Q: The target is a DNA-binding LytR/AlgR family response regulator from Actinomycetes.

Target sequence: MAGAPPADAEPRRPKVASTGSPGATDPAAEPEAAAAEDETIPVELAGVTRFITRSQVRYAEAQGDYARLHTEAGSHLVRIPLTALQERWASAGFVRIHRSTLVSLAHIREVRTERGRVSVVLKDAELQVSRRQGRELRARLLGAAPPATS

Starting minibinder: QPREILYEASDPESGFLARAERLPGPGPYAWALWVRDGDREVILLGVSEREADRAVAEFRAYVEAVIRARRAR

Predicted complex (target, then binder):
């Protein structure tokens, strides 16, 4: 329980007025079809079930029998093996970049290579990419072959 | 969207290559700035076409300064 007792500096932060949840699930786009595709994940916070969406997840890390899902607002443990998330989210642009790490391509800001070592940079993290995954990741991001849409 | 090269430059003598490109859809990125310098490579990815012109202009200025410095050796 190292984290966050929700010692929330903003104590009485109502979850949101109905219009005040900007960007979490309703970005500027009207995502009715996207909402049908954007998976909702139940997470537990302080004994209360909450929901995040798959599009909010920047990357996931294996942690024991759990996966830790990283979002802009913080991280959440879920009792889902990383391999299961990898399979479930493959069509949504999530890629396994390391034995313990699954990353959303949509959240990568940089790809760095030095001496054959590849890493990806997100807003708040730099994640190592295994040698096996690095070549494929780079090719997928740059479109090294004809459009691989199918 | 097909791939489109927005800017490209190199200094073959030093092994420096740079490219800015519009990425094909339907991926999450609209453009990329790519630099290879010997065995190091950095790829910067952008999601917003609105920011592309500024990003490419800054990248171009940086790349041209690097190439100028390398050619002065």
């Amino acid at each position: 329980m190292a984290g966050a007792p929700p010692a929330d500096a903003e104590p009485r932060r109502p979850k949101v007025a109905s219009t005040g949840s900007p960007g979490a699930t309703d970005p500027a786009a009207e995502p009715e079809a996207a909402a049908a595709e954007d998976e909702t994940i139940p997470v537990e916070l302080a004994g209360v079930t909450r929901f995040i969406t798959r599009s909010q997840v920047r990357y996931a890390e294996a942690q024991g029998d759990y996966a830790r899902l990283h979002t802009e607002a913080g991280s959440h443990l879920v009792r889902i093996p990383l391999t299961a998330l990898q399979e479930r989210w493959a069509s949504a642009g999530f890629v396994r970049i390391h034995r313990s790490t699954l990353v959303s391509l949509a959240h990568i800001r940089e790809v760095r290579t030095e001496r054959g070592r590849v890493s990806v940079v997100l807003k708040d993290a730099e994640l190592q990419v295994s040698r096996r995954q690095g070549r494929e990741l780079r090719a997928r991001l740059l479109g090294a072959a004809p459009p691989a849409t199918s | 969207q097909p791939r489109e090269i927005l800017y490209e430059a190199s200094d073959p003598e030093s092994g420096f290559l740079a490219r800015a490109e519009r990425l094909p859809g339907p991926g999450p990125y609209a453009w990329a700035l790519w630099v290879r310098d010997g065995d190091r490579e950095v790829i910067l990815l952008g999601v917003s076409e609105r920011e592309a012109d500024r990003a490419v202009a800054e990248f171009r200025a940086y790349v041209e300064a690097v190439i100028r410095a390398r050619r002065a050796r």

A: All structures here are predictions, and each gain, loss or tie in binding is computed rather than measured.

Q: What does R40K+I43F+L44R+L45F do to the binder? These strand residues touch target E114, R138/L142, E110 and L141, respectively.

A: It is predicted to weaken binding sharply, with no reliable complex emerging. Positions 43 and 45 also pair with the target's backbone, so bulky rings may crowd that pairing.

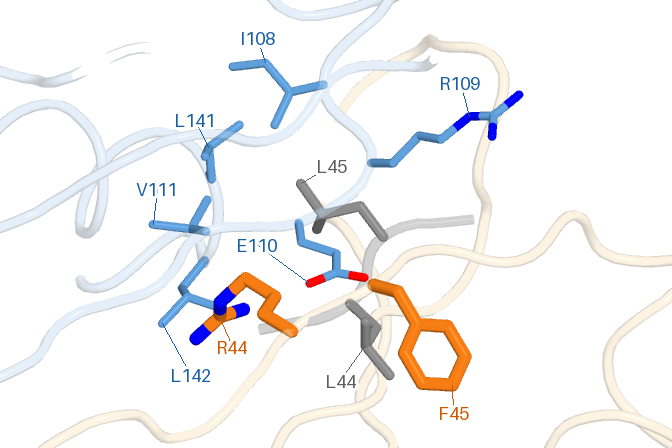
L44R and L45F overlaid on the earlier pose near target E110 and L141, with old side chains gray, new ones orange and target residues blue. Here and below, any dashes link polar atoms that lie close in one sampled model; some don't hold up in repeat predictions, and the text doesn't count them.

Q: And L23V+Y29F+V42F+I43F? L23 and I43 meet target L142, V42 meets target R112, and Y29 hydrogen-bonds to the backbone of target L105 and I108.

A: This comes out far behind in the prediction, again without a trustworthy pose. The recurrence of I43F makes it a suspect, though nothing isolates it.

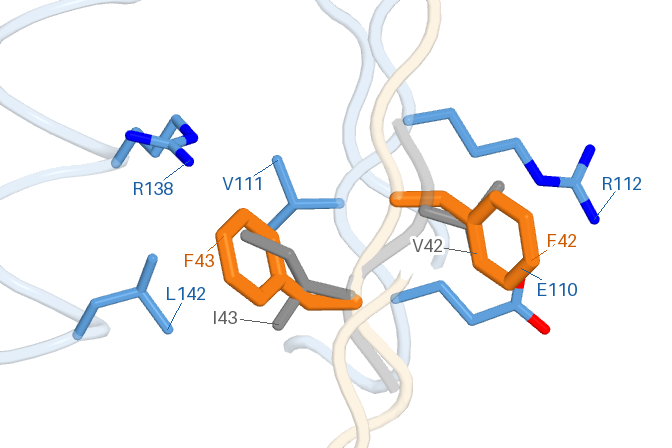
I43F and V42F overlaid on the earlier pose near target R112 and L142.

Q: What about R3I+Y29F+E41A? Besides Y29's bonds, this involves R3's hydrogen bond to the backbone of target L142 and E41's salt bridge with target R138.

A: The variant underperforms badly in silico and cannot be placed with confidence. None of the new side chains can make those polar links, whose combined loss may be responsible.

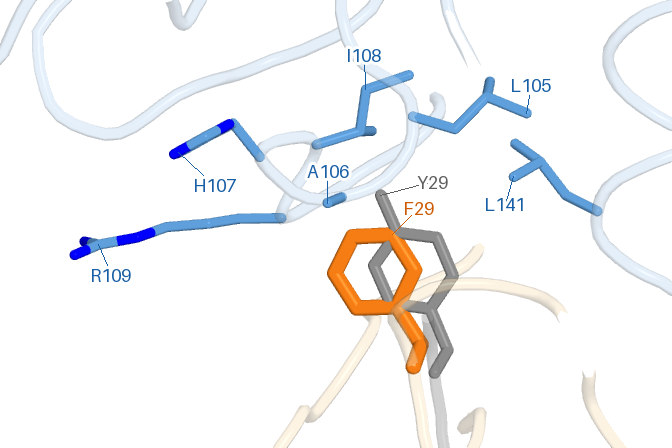
Y29F overlaid on the earlier pose near target L105, I108 and L141.

Q: How does P26L+Y29A+D39N+R40K fare? P26 has no stable partner, Y29 rests against target L105, A106 and L141, D39 grazes target T113–R115, and R40 touches target E114.

A: Predicted binding is about level, so the starting design remains the current lead. A29 loses contact, while L26 reaches target L141, perhaps compensating. K40 still meets target E114.

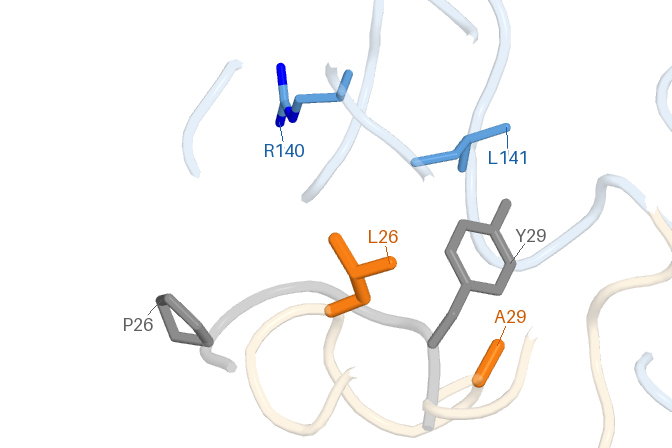
Y29A and P26L near target R140 and L141, with the old binder overlaid on the new pose.

Q: What happens with G25A+L44Y? G25 makes no lasting contact, and L44 lies against target E110.

A: This is predicted to strengthen binding and becomes the current lead. The pose shifts, but Y44 keeps the same partner and A25 finds none, so the contacts leave the gain unexplained.

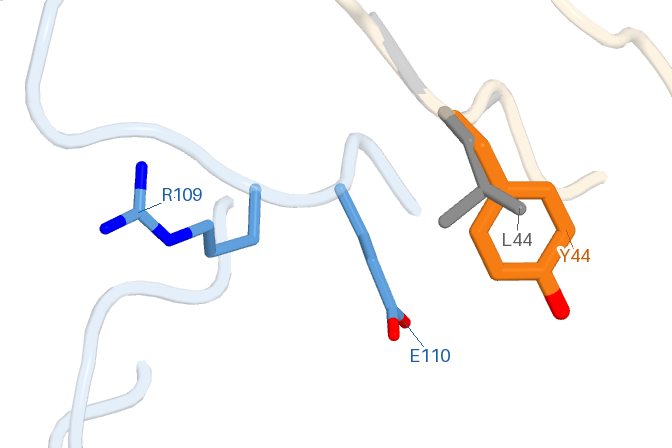
L44Y near target R109 and E110, with the old binder overlaid on the new pose.

Q: And Y29F+V47D+V66T? Y29 now hydrogen-bonds to target L105 and touches target L141, V47 brushes target A24 and D26, and helix residue V66 has no partner.

A: It comes out ahead in the prediction and takes over as the current lead. F29 nestles against target L105, A106 and L141, suggesting that this nonpolar patch needs no hydroxyl. D47 and T66 make no stable contact. Binder R36 also leaves like-charged target R138, so credit is uncertain.

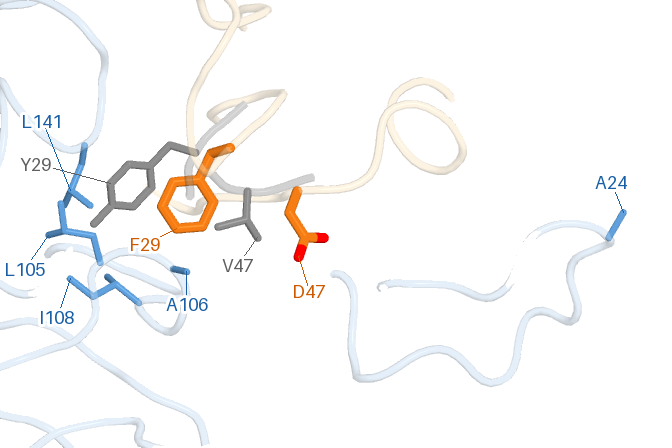
Y29F and V47D with target A24, L105, A106 and L141.

Q: What about L45F+R70I+R73P? L45 pairs with the backbone of target R109 and touches target L141; neither arginine has a steady partner.

A: The variant underperforms in silico. F45 keeps the pairing and adds target E110, V111 and L142, but the binder shifts. Extra contacts need not mean a better fit, and the ring may be too large.

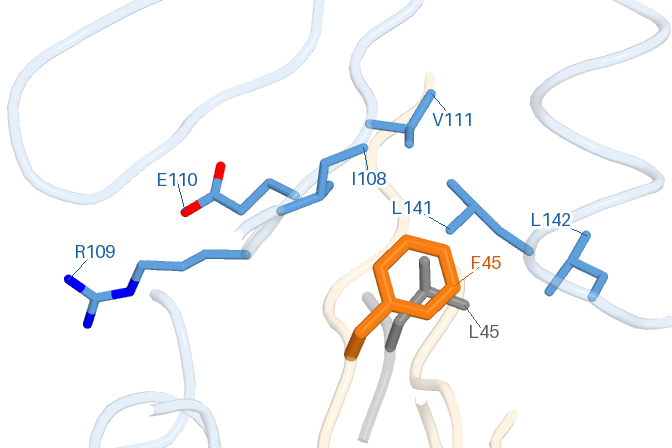
L45F among target R109, V111, L141 and L142.

Q: How about P28F+I43M+R50N? P28 skims target A106, I43 pairs with target V111 and touches target L142, and R50 has no partner.

A: Predicted binding hardly changes, and the current lead stays. F28 reaches target G93 and L105, while M43 keeps the pairing and lies against target V111 and L142. A flexible nonpolar chain seems acceptable there.

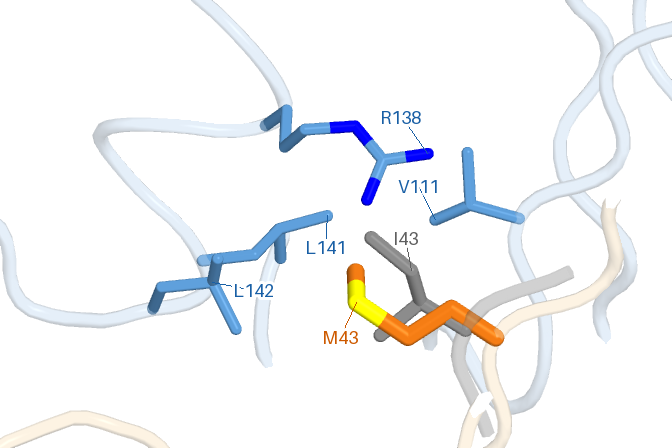
I43M beside target V111 and L142.

Q: What does R3A+E41D+L45F+R73H do? R3 bonds to target L142, E41 bridges to target R138, L45 touches target L141, and R73 has no partner.

A: It falls far behind in the prediction. D41 retains the salt bridge, but A3 loses contact and binder F29 leaves target L105. F45 again spreads onto target V111 and L142, so crowding may compound the lost hydrogen bond.

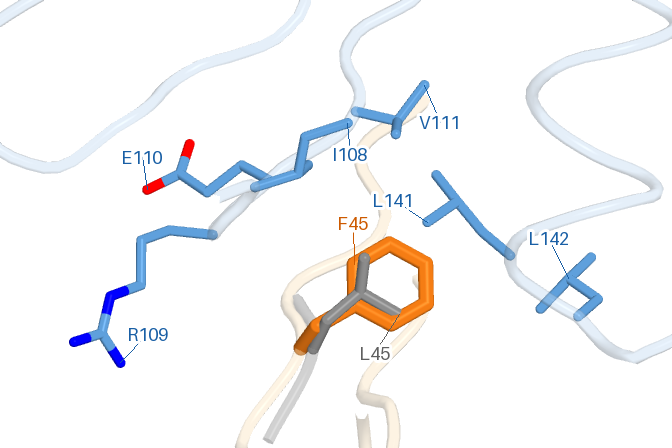
L45F with target V111, L141 and L142.

Q: And L23F+R36I+R40Y+E41K? L23 touches target L142, R36 grazes target T149, and R40 and E41 form salt bridges with target E114 and R138.

A: This is predicted to weaken binding greatly. I36 finds target P147, but F23 loses contact and both bridges disappear. Losing the charge pairing, with a positive lysine replacing the partner of target R138, is a plausible cause.

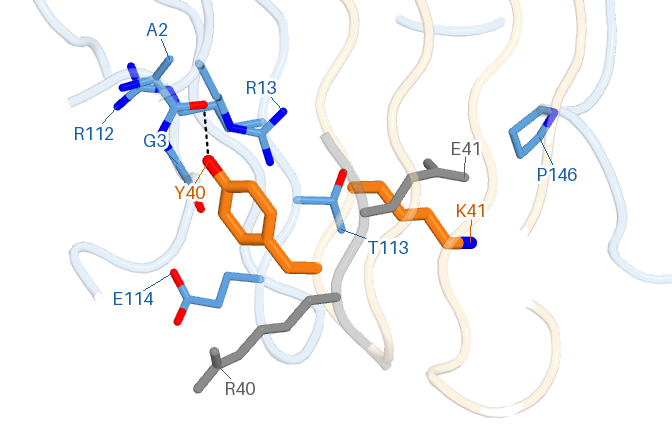
R40Y and K41's substitution, E41K, near target T113 and E114.

Q: What about G15R+A32L+Y44L+Y62F? A32 only just reaches target L142, Y44 touches target E110, and G15 and Y62 have no steady partners.

A: It outperforms in silico and is the new current lead. L32 settles against target L142, L44 touches target P11, R12 and E110, and F62 meets target A9–P11. R15 has no partner. Added nonpolar packing probably helps, though the substitutions aren't separated.

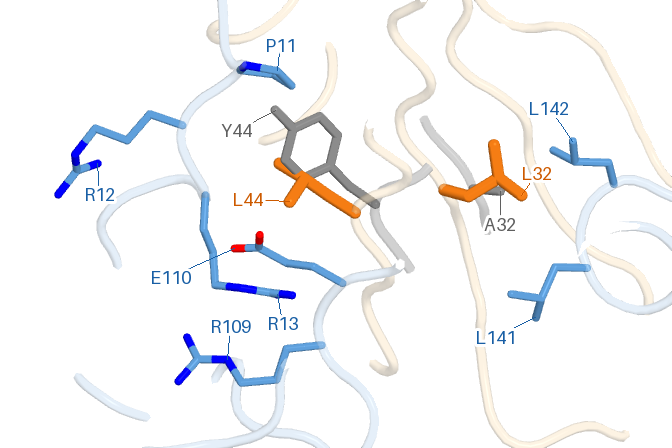
Y44L and A32L near target P11, E110 and L142.

Q: What happens with L44A+F62Y? Both old residues touch the target's loop around P11, and L44 also meets target E110.

A: The prediction is roughly a tie, leaving the current lead in place. Y62 loses the loop and A44 merely brushes target R109 and E110, while binder V42 regains target R112. Those loop contacts appear dispensable, hinting that L32 mattered more to the preceding gain.

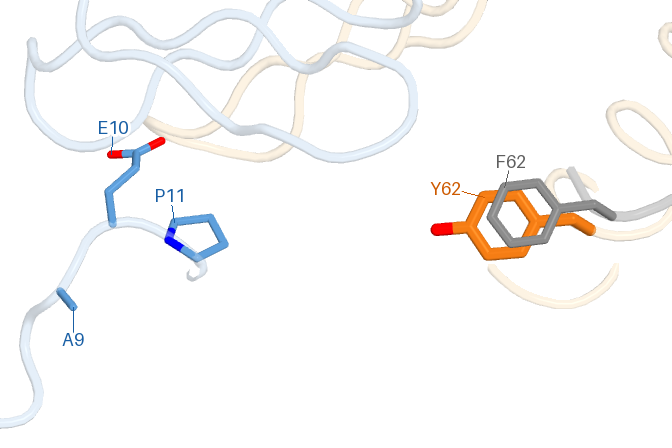
F62Y beside target A9, E10 and P11.

Q: And E41D+I43E+A55W+R70K? E41 bridges to target R138, I43 touches target V111 and L142, A55 meets target P14, and R70 grazes target A9.

A: Predicted binding drops steeply, and no dependable pose emerges. E43 would put a charge against nonpolar side chains, a likely penalty, though bulky W55 could contribute.

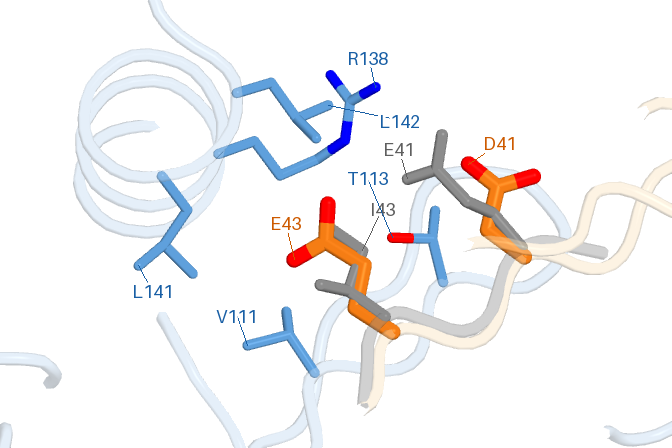
I43E and E41D overlaid on the earlier pose near target V111, R138 and L142.

Q: How does D47M+E51R+F59Y fare? D47 has no partner, while helix residues E51 and F59 touch target V16 and P11.

A: It underperforms heavily in silico. In a shifted pose, M47 meets target P22 and A106, R51 forms a salt bridge with target D26, and Y59 touches target R13. These new contacts don't explain the loss.

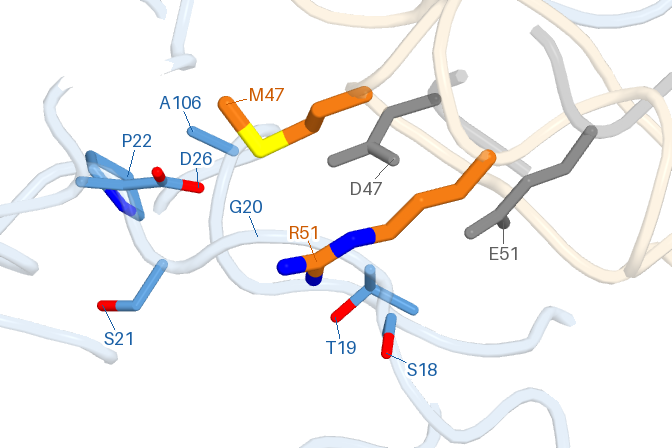
E51R and D47M near target P22, D26 and A106.

Q: What about A20V+L32M+D47V? Only L32 has a steady partner, target L142.

A: This lands far behind in the prediction. The pose moves, yet M32 still touches target L142 and neither valine gains a partner. The contacts offer no clear cause.

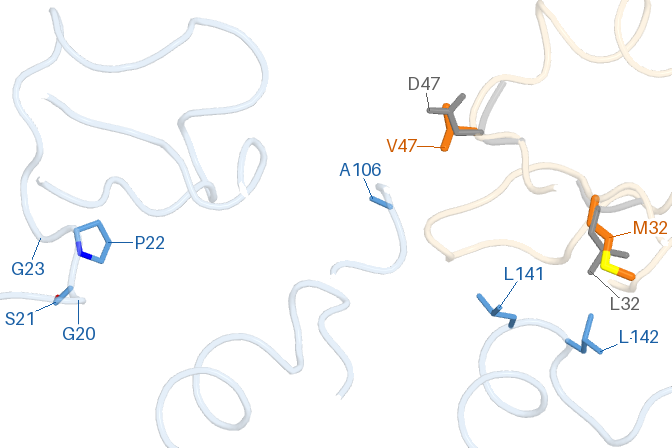
L32M and D47V with target P22, A106 and L142.

Q: And L32M+L45E? L32 meets target L142, while L45 touches target I108 and L141 and bonds to the backbone of target R13 and R109.

A: The pair is predicted to weaken binding drastically, with no credible complex. Burying glutamate in that nonpolar site is probably costly, but M32 may share responsibility.

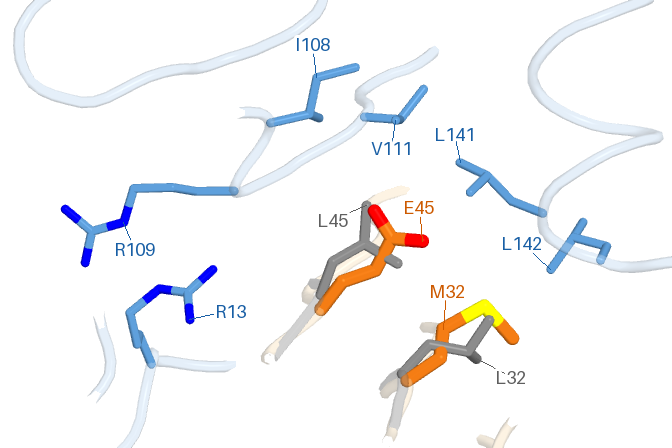
L45E and L32M overlaid on the earlier pose near target I108, L141 and L142.

Q: What does R3N+L32M+R70E do? R3 hydrogen-bonds to the backbone of target L141, R3 and L32 both touch target L142, and R70 skims target A9.

A: It underperforms by a wide margin in silico. N3 only grazes target A145, M32 moves to target P147, and binder W34 also leaves target L142. Losing this cluster at the end of the target's helix likely explains much of the drop.

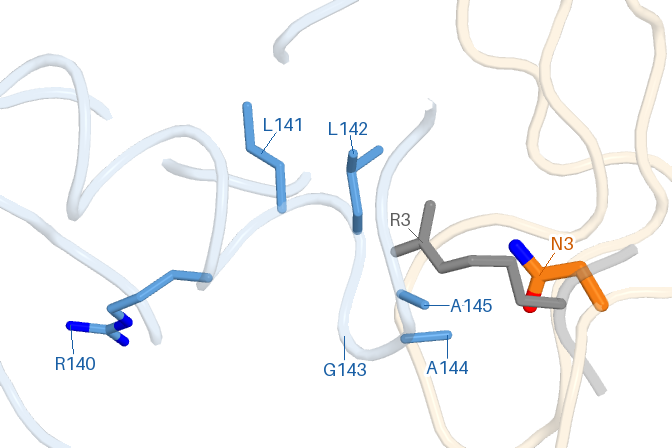
R3N near target L141, L142 and A145.

Q: Which design is best overall?

A: The current lead, which differs from the start by G15R+G25A+Y29F+A32L+V47D+Y62F+V66T. It comes out far ahead of the start in the prediction, with a confidently modelled interface.

Final sequence: QPREILYEASDPESRFLARAERLPAPGPFAWLLWVRDGDREVILLGDSEREADRAVAEFRAFVEATIRARRAR

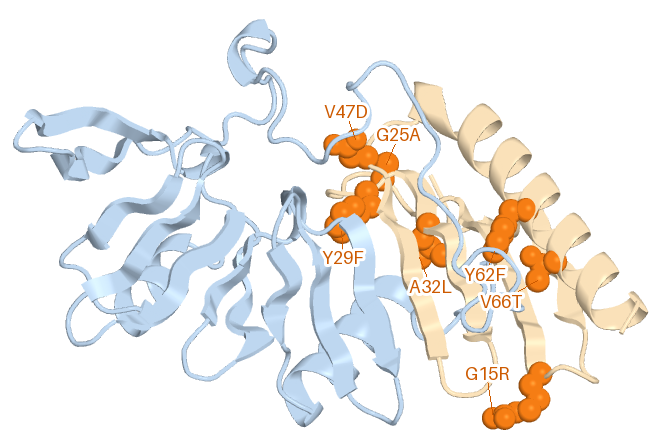
The final complex, with the target pale blue, the binder pale orange and side chains differing from the start as orange spheres.

Q: What does this target want from a binder?

A: The predictions favor a strand whose residues 41, 43 and 45 pair with the backbone of target T113, V111 and R109. Binder I43 (or methionine), L45, L32, W34 and F29 supply nonpolar cover for target L105, I108, V111, L141 and L142. Around them, the predictions favor R3 bonding to the end of the target's helix, E41 opposite target R138, and a positive residue at 40 opposite target E114. Positions 44 and 62 seem more forgiving.

Avoid phenylalanine or glutamate at 43 and 45, methionine at 32, and replacing R3 or E41. Every variant with one of these is predicted to bind more weakly, although each also carried other substitutions.